# Refining a nanobody against a DUF503 protein

The surface this nanobody covers, on a DUF503 domain-containing protein from Spartinivicinus, consists of one face of a helix and the loop and strand beside it. Acidic and hydrophobic side chains are interspersed along the helix, and the strand adds a leucine, an isoleucine and an arginine.

Target sequence: MVIQLLTLFFHLPGCRSLKEKRSRLGGLKDKFGRVTNVAITESDFHDLHQQAEWSVIIMAKDQSTVDRIIAQLELTIDQLDVLLIKITRERL

Starting nanobody: QVQLQESGGGLVQAGGSLRLSCAASGSKVSIRPMGWYRQAPGKEREFVAGITSDGSTNYADSVKGRFTISRDNAKNTVYLQMNSLKPEDTAVYYCAVFVSLLPLETSIRLGLALYWGQGTQVTVSS

Structure prediction before any mutation:
Amino acid sequence: MVIQLLTLFFHLPGCRSLKEKRSRLGGLKDKFGRVTNVAITESDFHDLHQQAEWSVIIMAKDQSTVDRIIAQLELTIDQLDVLLIKITRERL
Amino acid sequence: QVQLQESGGGLVQAGGSLRLSCAASGSKVSIRPMGWYRQAPGKEREFVAGITSDGSTNYADSVKGRFTISRDNAKNTVYLQMNSLKPEDTAVYYCAVFVSLLPLETSIRLGLALYWGQGTQVTVSS
Repeated sequence: MVIQLLTLFFHLPGCRSLKEKRSRLGGLKDKFGRVTNVAITESDFHDLHQQAEWSVIIMAKDQSTVDRIIAQLELTIDQLDVLLIKITRERL
Repeated sequence: QVQLQESGGGLVQAGGSLRLSCAASGSKVSIRPMGWYRQAPGKEREFVAGITSDGSTNYADSVKGRFTISRDNAKNTVYLQMNSLKPEDTAVYYCAVFVSLLPLETSIRLGLALYWGQGTQVTVSS
């Protein structure tokens, strides 16, 4: 059993409101928020328009299953109007 | 969205050389590892070569010493120089962009790529 915490740091160039910020990032929650082995939420910078921090916990049988989910996460992020500027990973 | 365009494929006699090019468009491509896969008829797609944004390379054992991967970050273009070509190198060669959130070796081991090109045919006659 593998449990990993990912912390994702985003810049949102040109974002002018919290409504716009949530719209640009909503695809992450829509795709991953109902997956039973993934927990995802915004964890900091809630009141900033052009910065976001999201936390993701992945629980899976092995590291390769976790890595496949990470790849899907990056594919989803790449389709969003945001810049992923930093990620940290921690095995729990 | 990333688009990948391969070029440079064709027909060549055994022992010959070809140079493949893959031009990538997209604002996020310059930080990502890129590489080449190939698929022969009736076989699964297999890794050929990969290169990180800072120039570290990986090769399949079957092509080491014969193929060289390089990249031009200013043009977002990756190249595959293929020397000493053999009939078993005959395949469709696909350009790939790998995830940046995983080490390149992990993505190769798991067969993971973020984007794929349309492919270019390389045919090596005996």

However plausible they look, the structures and binding effects described here are computed, not measured. Numbering runs sequentially along each chain and follows no antibody scheme. Every residue named from 63 to 89 belongs to the target, and all others belong to the binder.

At the start, K28 and R32 of the binder's CDR1 loop sit near target D78, with R32 also reaching E74. CDR3 supplies the remaining contacts through V99, S100, L101, L102, T106, L110, L112, L114 and Y115. Each variant is made from, and compared with, the parent sequence, meaning the best design so far.

1. V99K+Y115N is predicted to be very harmful. In the parent sequence, V99 rests against target A71 and E74, while Y115 lies on L75 and D78 and hydrogen-bonds to the latter. The variant cannot be placed reliably on the target, so its contacts are unknown. Either the long, charged lysine or the loss of the aromatic ring could be responsible.

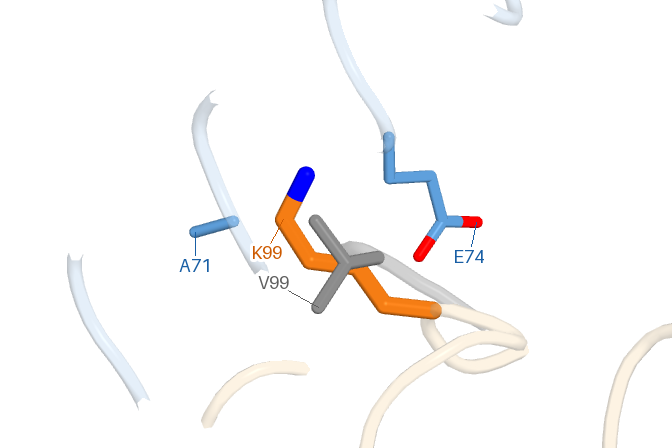
V99K beside target A71 and E74, with the old side chain in gray, the new one in orange and target residues in blue. Each close-up shows one of several predicted models, with close polar atoms joined by dashes; the text goes by what most predictions agree on, which may be fewer bonds.

2. Y115H is expected to hurt. Tyrosine touches target L75 and D78 and forms a hydrogen bond with the aspartate, whereas histidine keeps no consistent contact. Although histidine is also aromatic and polar, it is probably too short to do both jobs.

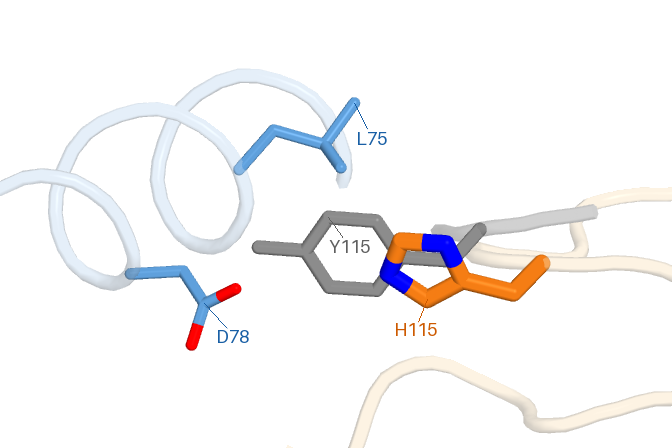
Y115H with target L75 and D78.

3. The pair L101F+T106D is predicted to be harmful. Phenylalanine retains leucine's contacts with target I70, E74, L84 and I87, between helix and strand, and adds I77. At position 106, a threonine that touched target D67 becomes a negative charge next to that acid. Binder K28 also loses its hydrogen bond to the backbone of target V82. Repulsion is a plausible cause, though the two changes are not separated here.

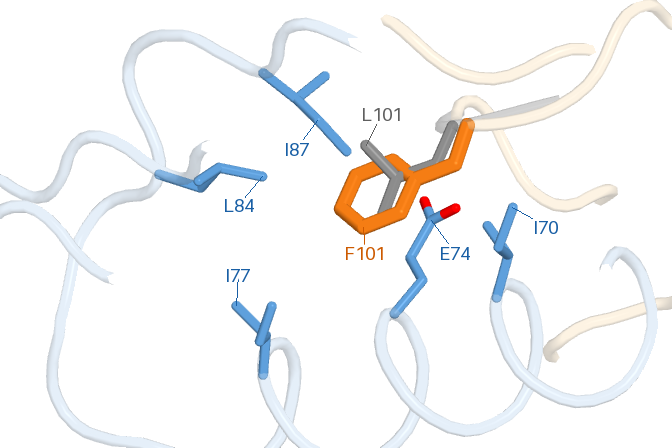
L101F among target I70, E74, I77, L84 and I87.

4. On its own, V99K is expected to hurt badly. Valine sits against target A71 and E74, and with lysine there the model finds no dependable binding arrangement. This change alone could therefore account for variant 1. A nearby acid does not guarantee that a positive charge will fit, and this site may have room only for a compact side chain.

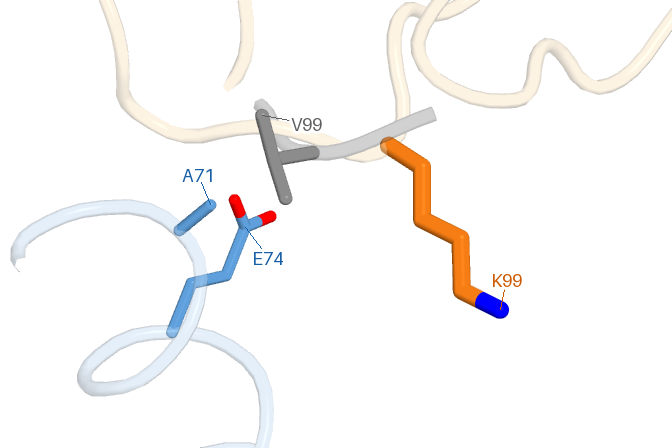
V99K next to target A71 and E74.

5. L102A+L114V is predicted to be strongly harmful. The parent's L102 covers target D67 and I70, and its L114 covers E74 and L75 farther along the helix. With both shortened, the binder's position becomes uncertain. Lost hydrophobic contact is the likely reason, but each leucine's share is unknown.

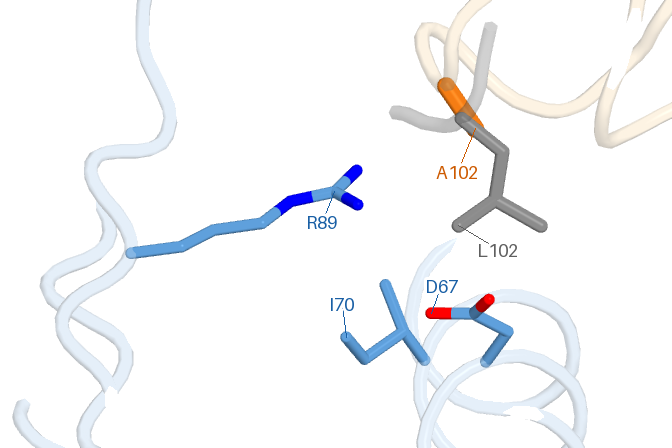
L102A with target D67, I70 and R89.

6. R32K is expected to help. Lysine keeps the salt bridges that arginine made with target E74 and D78, and binder L112 gains a contact with target A71. The charge pairing is unchanged and does not explain the gain, though the slimmer side chain may let the loops settle differently. This variant becomes the parent sequence.

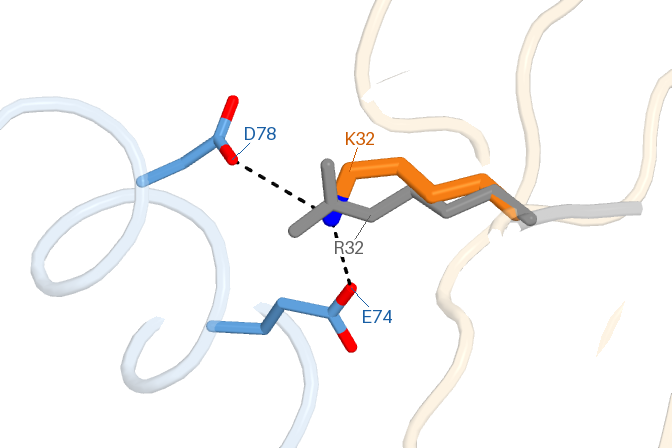
R32K facing target E74 and D78.

7. K32Y is predicted to be harmless, with no clear benefit. The salt bridges to target E74 and D78 give way to a tyrosine that lies against D78 and hydrogen-bonds to it. These new contacts appear to make up for the lost charge. The parent sequence keeps K32.

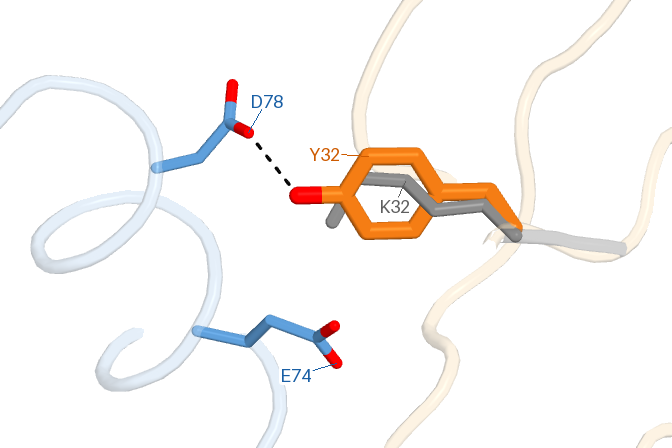
K32Y with target E74 and D78.

8. Together, V99R+L102R is expected to hurt severely. Arginines replace the valine on target A71 and E74 and the leucine on D67 and I70, and no trustworthy complex emerges. The result echoes V99K, suggesting again that a long, basic side chain suits position 99 poorly, although L102R may add damage of its own.

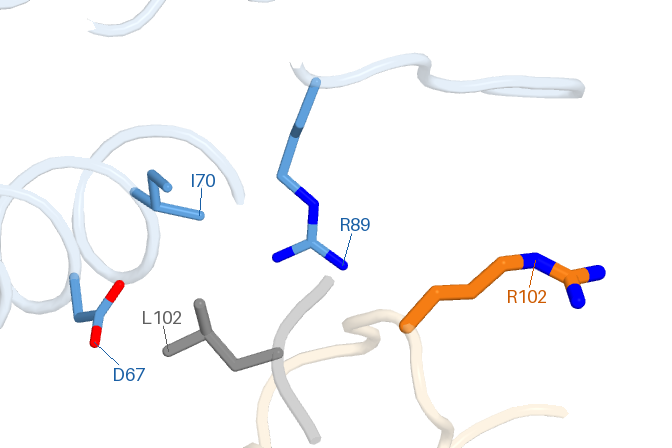
L102R, with the variant laid onto the earlier design's pose, near target D67, I70 and R89.

9. T106Y+Y115N is predicted to be very harmful. A bulky ring replaces the threonine beside target D67, while the ring that meets L75 and D78 is removed. The variant's placement is too uncertain for its contacts to be read. Harm from shortening Y115 would agree with variant 2, but T106Y cannot be cleared.

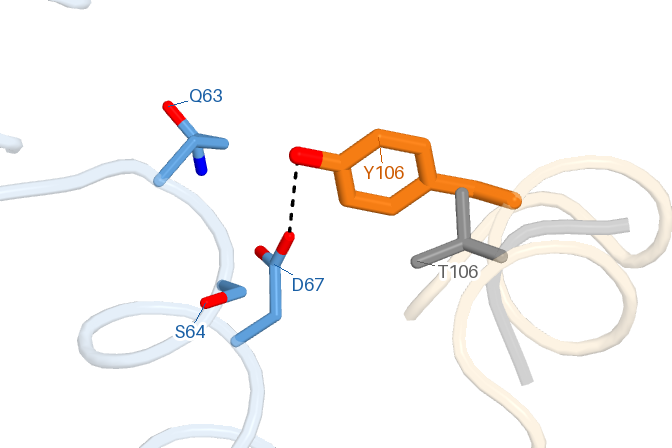
T106Y near target Q63, S64 and D67.

10. L101F+S107A is predicted to be helpful. Phenylalanine again extends the hydrophobic contacts to target I77 and preserves the backbone hydrogen bonds to E74 and R89. Neither serine nor alanine at 107 touches the target consistently. Elsewhere, binder Y115 gains packing against D78, and binder T106 loses contact with D67. Fuller occupation of the groove between helix and strand is a reasonable explanation, though S107A could act indirectly. The result also points to T106D as the trouble in variant 3. Both changes are carried forward.

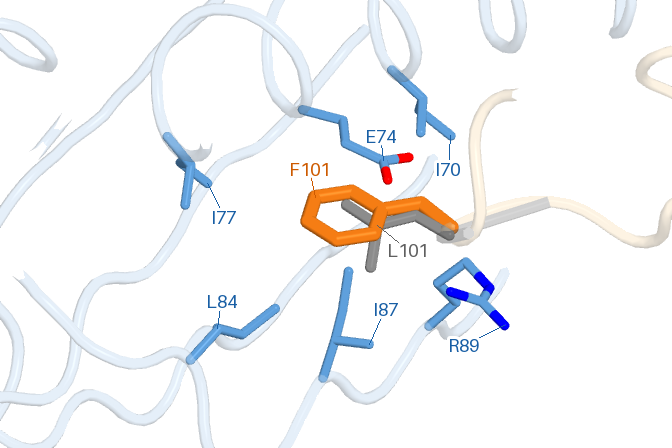
L101F surrounded by target I70, E74, I77, L84, I87 and R89.

11. F101G+Y115H is expected to hurt a great deal. Glycine keeps the backbone hydrogen bonds to target E74 and R89 but has no side chain to fill the groove. H115 holds on to D78 this time, yet loses L75. Other contacts shift too, with binder I31 meeting target L84 and I85, and binder L110 leaving S64. The backbone bonds seem unable to compensate for so much lost packing.

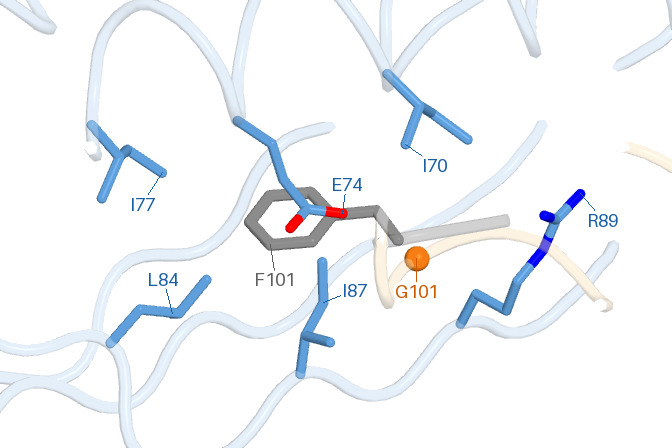
F101G among target I70, E74, I77, L84, I87 and R89.

12. The combination K32Y+V99S is predicted to be harmful. Y32 trades the salt bridges for a hydrogen bond to target D78, and S99 trades valine's contact with A71 for a hydrogen bond to E74. Binder K28 also loses contacts with target I77 and D78. Since K32Y was neutral in an earlier parent sequence, suspicion falls on the polar serine or on the pairing.

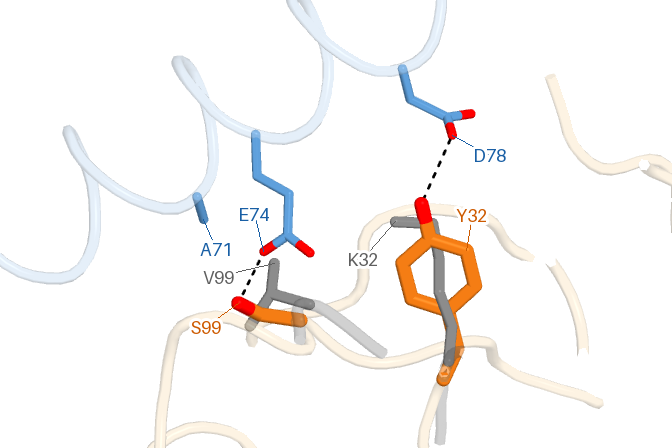
K32Y+V99S with target A71, E74 and D78.

13. V99P+S100T is expected to help. Proline gives up valine's contact with target A71 and only grazes E74, while threonine hydrogen-bonds to E74 through backbone and side chain just as serine did. The contacts do not explain the gain. Both residues restrict backbone motion, so they may steady the loop leading into F101. The parent sequence takes on both changes.

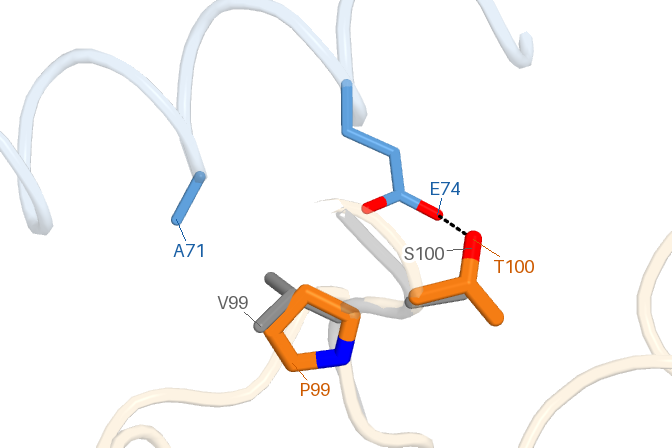
V99P+S100T beside target A71 and E74.

14. L114Y+Y115V is expected to hurt. Tyrosine at 114 keeps leucine's contact with target L75 but not with E74. Valine at 115 loses hold of L75 and D78, including the hydrogen bond. Binder K28 also drops its bonds to the backbone of D78 and L80, and binder L112 leaves R68. A tyrosine one position earlier apparently cannot stand in for Y115.

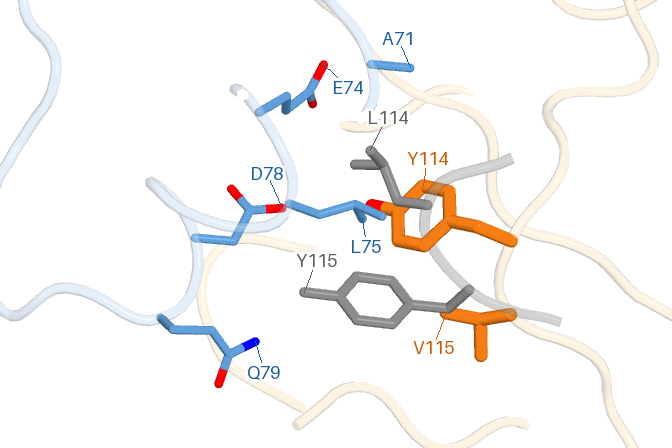
L114Y+Y115V along target A71, E74, L75, D78 and Q79.

15. T52S+T100S is predicted to be essentially neutral. Position 52, in CDR2, has no lasting contact with the target before or after, and serine at 100 makes the same hydrogen bonds to E74 as threonine. Either hydroxyl seems adequate, which hints that proline mattered more in variant 13. The parent sequence stays as it is.

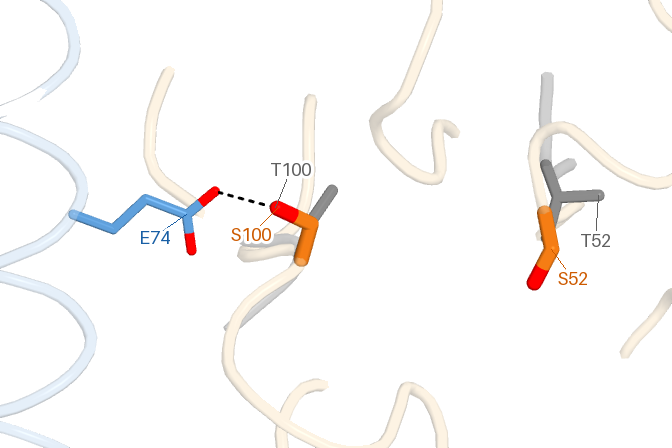
T52S+T100S with target E74.

16. K28V+L112Y is predicted to be highly harmful. In the parent sequence, K28 hydrogen-bonds to the backbone of target I77, D78, L80 and V82, where the helix ends and turns into a loop. Such sites expose carbonyl oxygens that suit lysine's positive tip, whereas valine merely rests against D78. Meanwhile, position 112 shifts from target R68 to A71, and binder L110 loses D67. Losing the helix cap is probably costly, though the tyrosine may contribute.

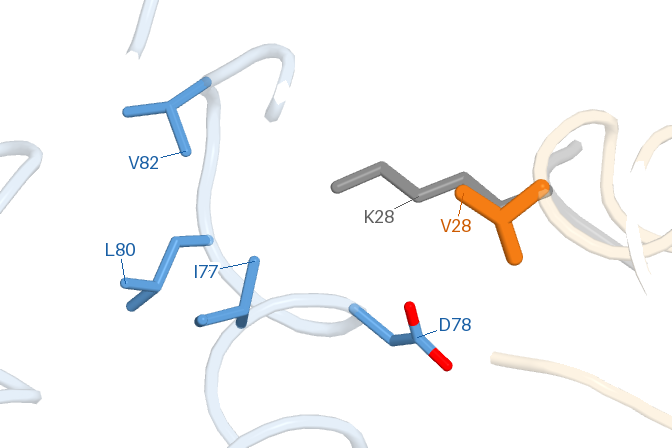
K28V near target I77, D78, L80 and V82.

17. F101N+L102S is expected to hurt greatly. Asparagine hydrogen-bonds to target E74, but of phenylalanine's packing partners it keeps only I87, and the backbone bond to R89 disappears. Serine scarcely reaches D67 and loses I70. Small polar residues appear to be poor replacements over this largely hydrophobic patch, even when they add a hydrogen bond.

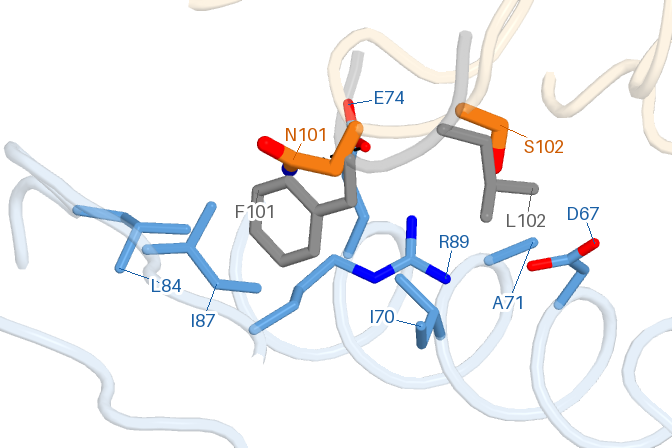
F101N+L102S with target D67, I70, A71, E74, L84, I87 and R89.

18. T100I+F101D is predicted to be harmful. Isoleucine retains the backbone bond to target E74 but lacks the hydroxyl for the side-chain bond. Aspartate keeps its backbone bonds and touches E74 and I87, yet loses I70, I77 and L84 and brings a negative charge close to E74. The missing hydroxyl, reduced packing and repulsion could all play a part.

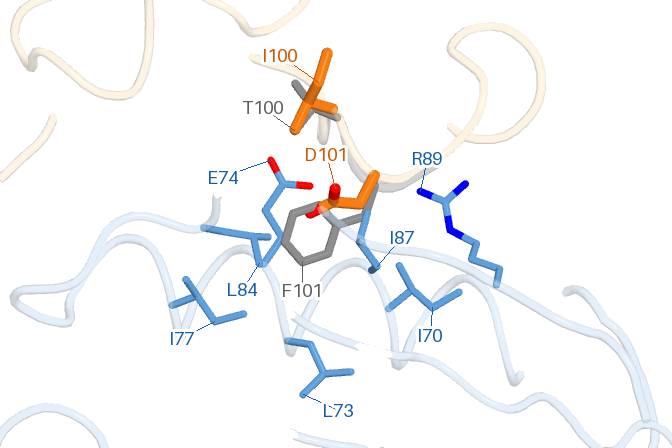
T100I+F101D among target I70, L73, E74, I77, L84, I87 and R89.

The best design overall is variant 13, which carries R32K+V99P+S100T+L101F+S107A. It is predicted to bind far better than the starting nanobody, and its interface is modelled with confidence.

Final sequence: QVQLQESGGGLVQAGGSLRLSCAASGSKVSIKPMGWYRQAPGKEREFVAGITSDGSTNYADSVKGRFTISRDNAKNTVYLQMNSLKPEDTAVYYCAVFPTFLPLETAIRLGLALYWGQGTQVTVSS

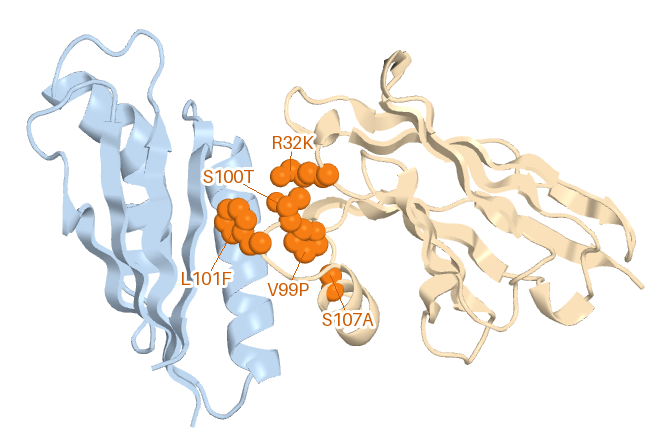
The whole final complex, with the target in pale blue, the binder in pale orange and the side chains that differ from the start as orange spheres.

Against this target, the predictions favor a large hydrophobic residue at binder position 101, with phenylalanine filling the groove lined by target I70, I77, L84 and I87 while its backbone bonds to E74 and R89. Just before it, they favor a compact nonpolar residue such as proline at 99, and threonine or serine at 100 to engage E74. Near the end of the helix, the preferred arrangement has lysine at 28 bonding to the target backbone and tyrosine at 115 spanning L75 and D78. Lysine at 32 pairs with E74 and D78, though tyrosine can do about as well. Leucines at 102, 110, 112 and 114 cover the helix face, but none is tested alone.

The clearest things to avoid are lysine at 99 and a shorter residue in place of Y115. Paired changes also argue against small or polar residues at 101 and 102, removing the lysine at 28, and placing acids beside target D67 or E74.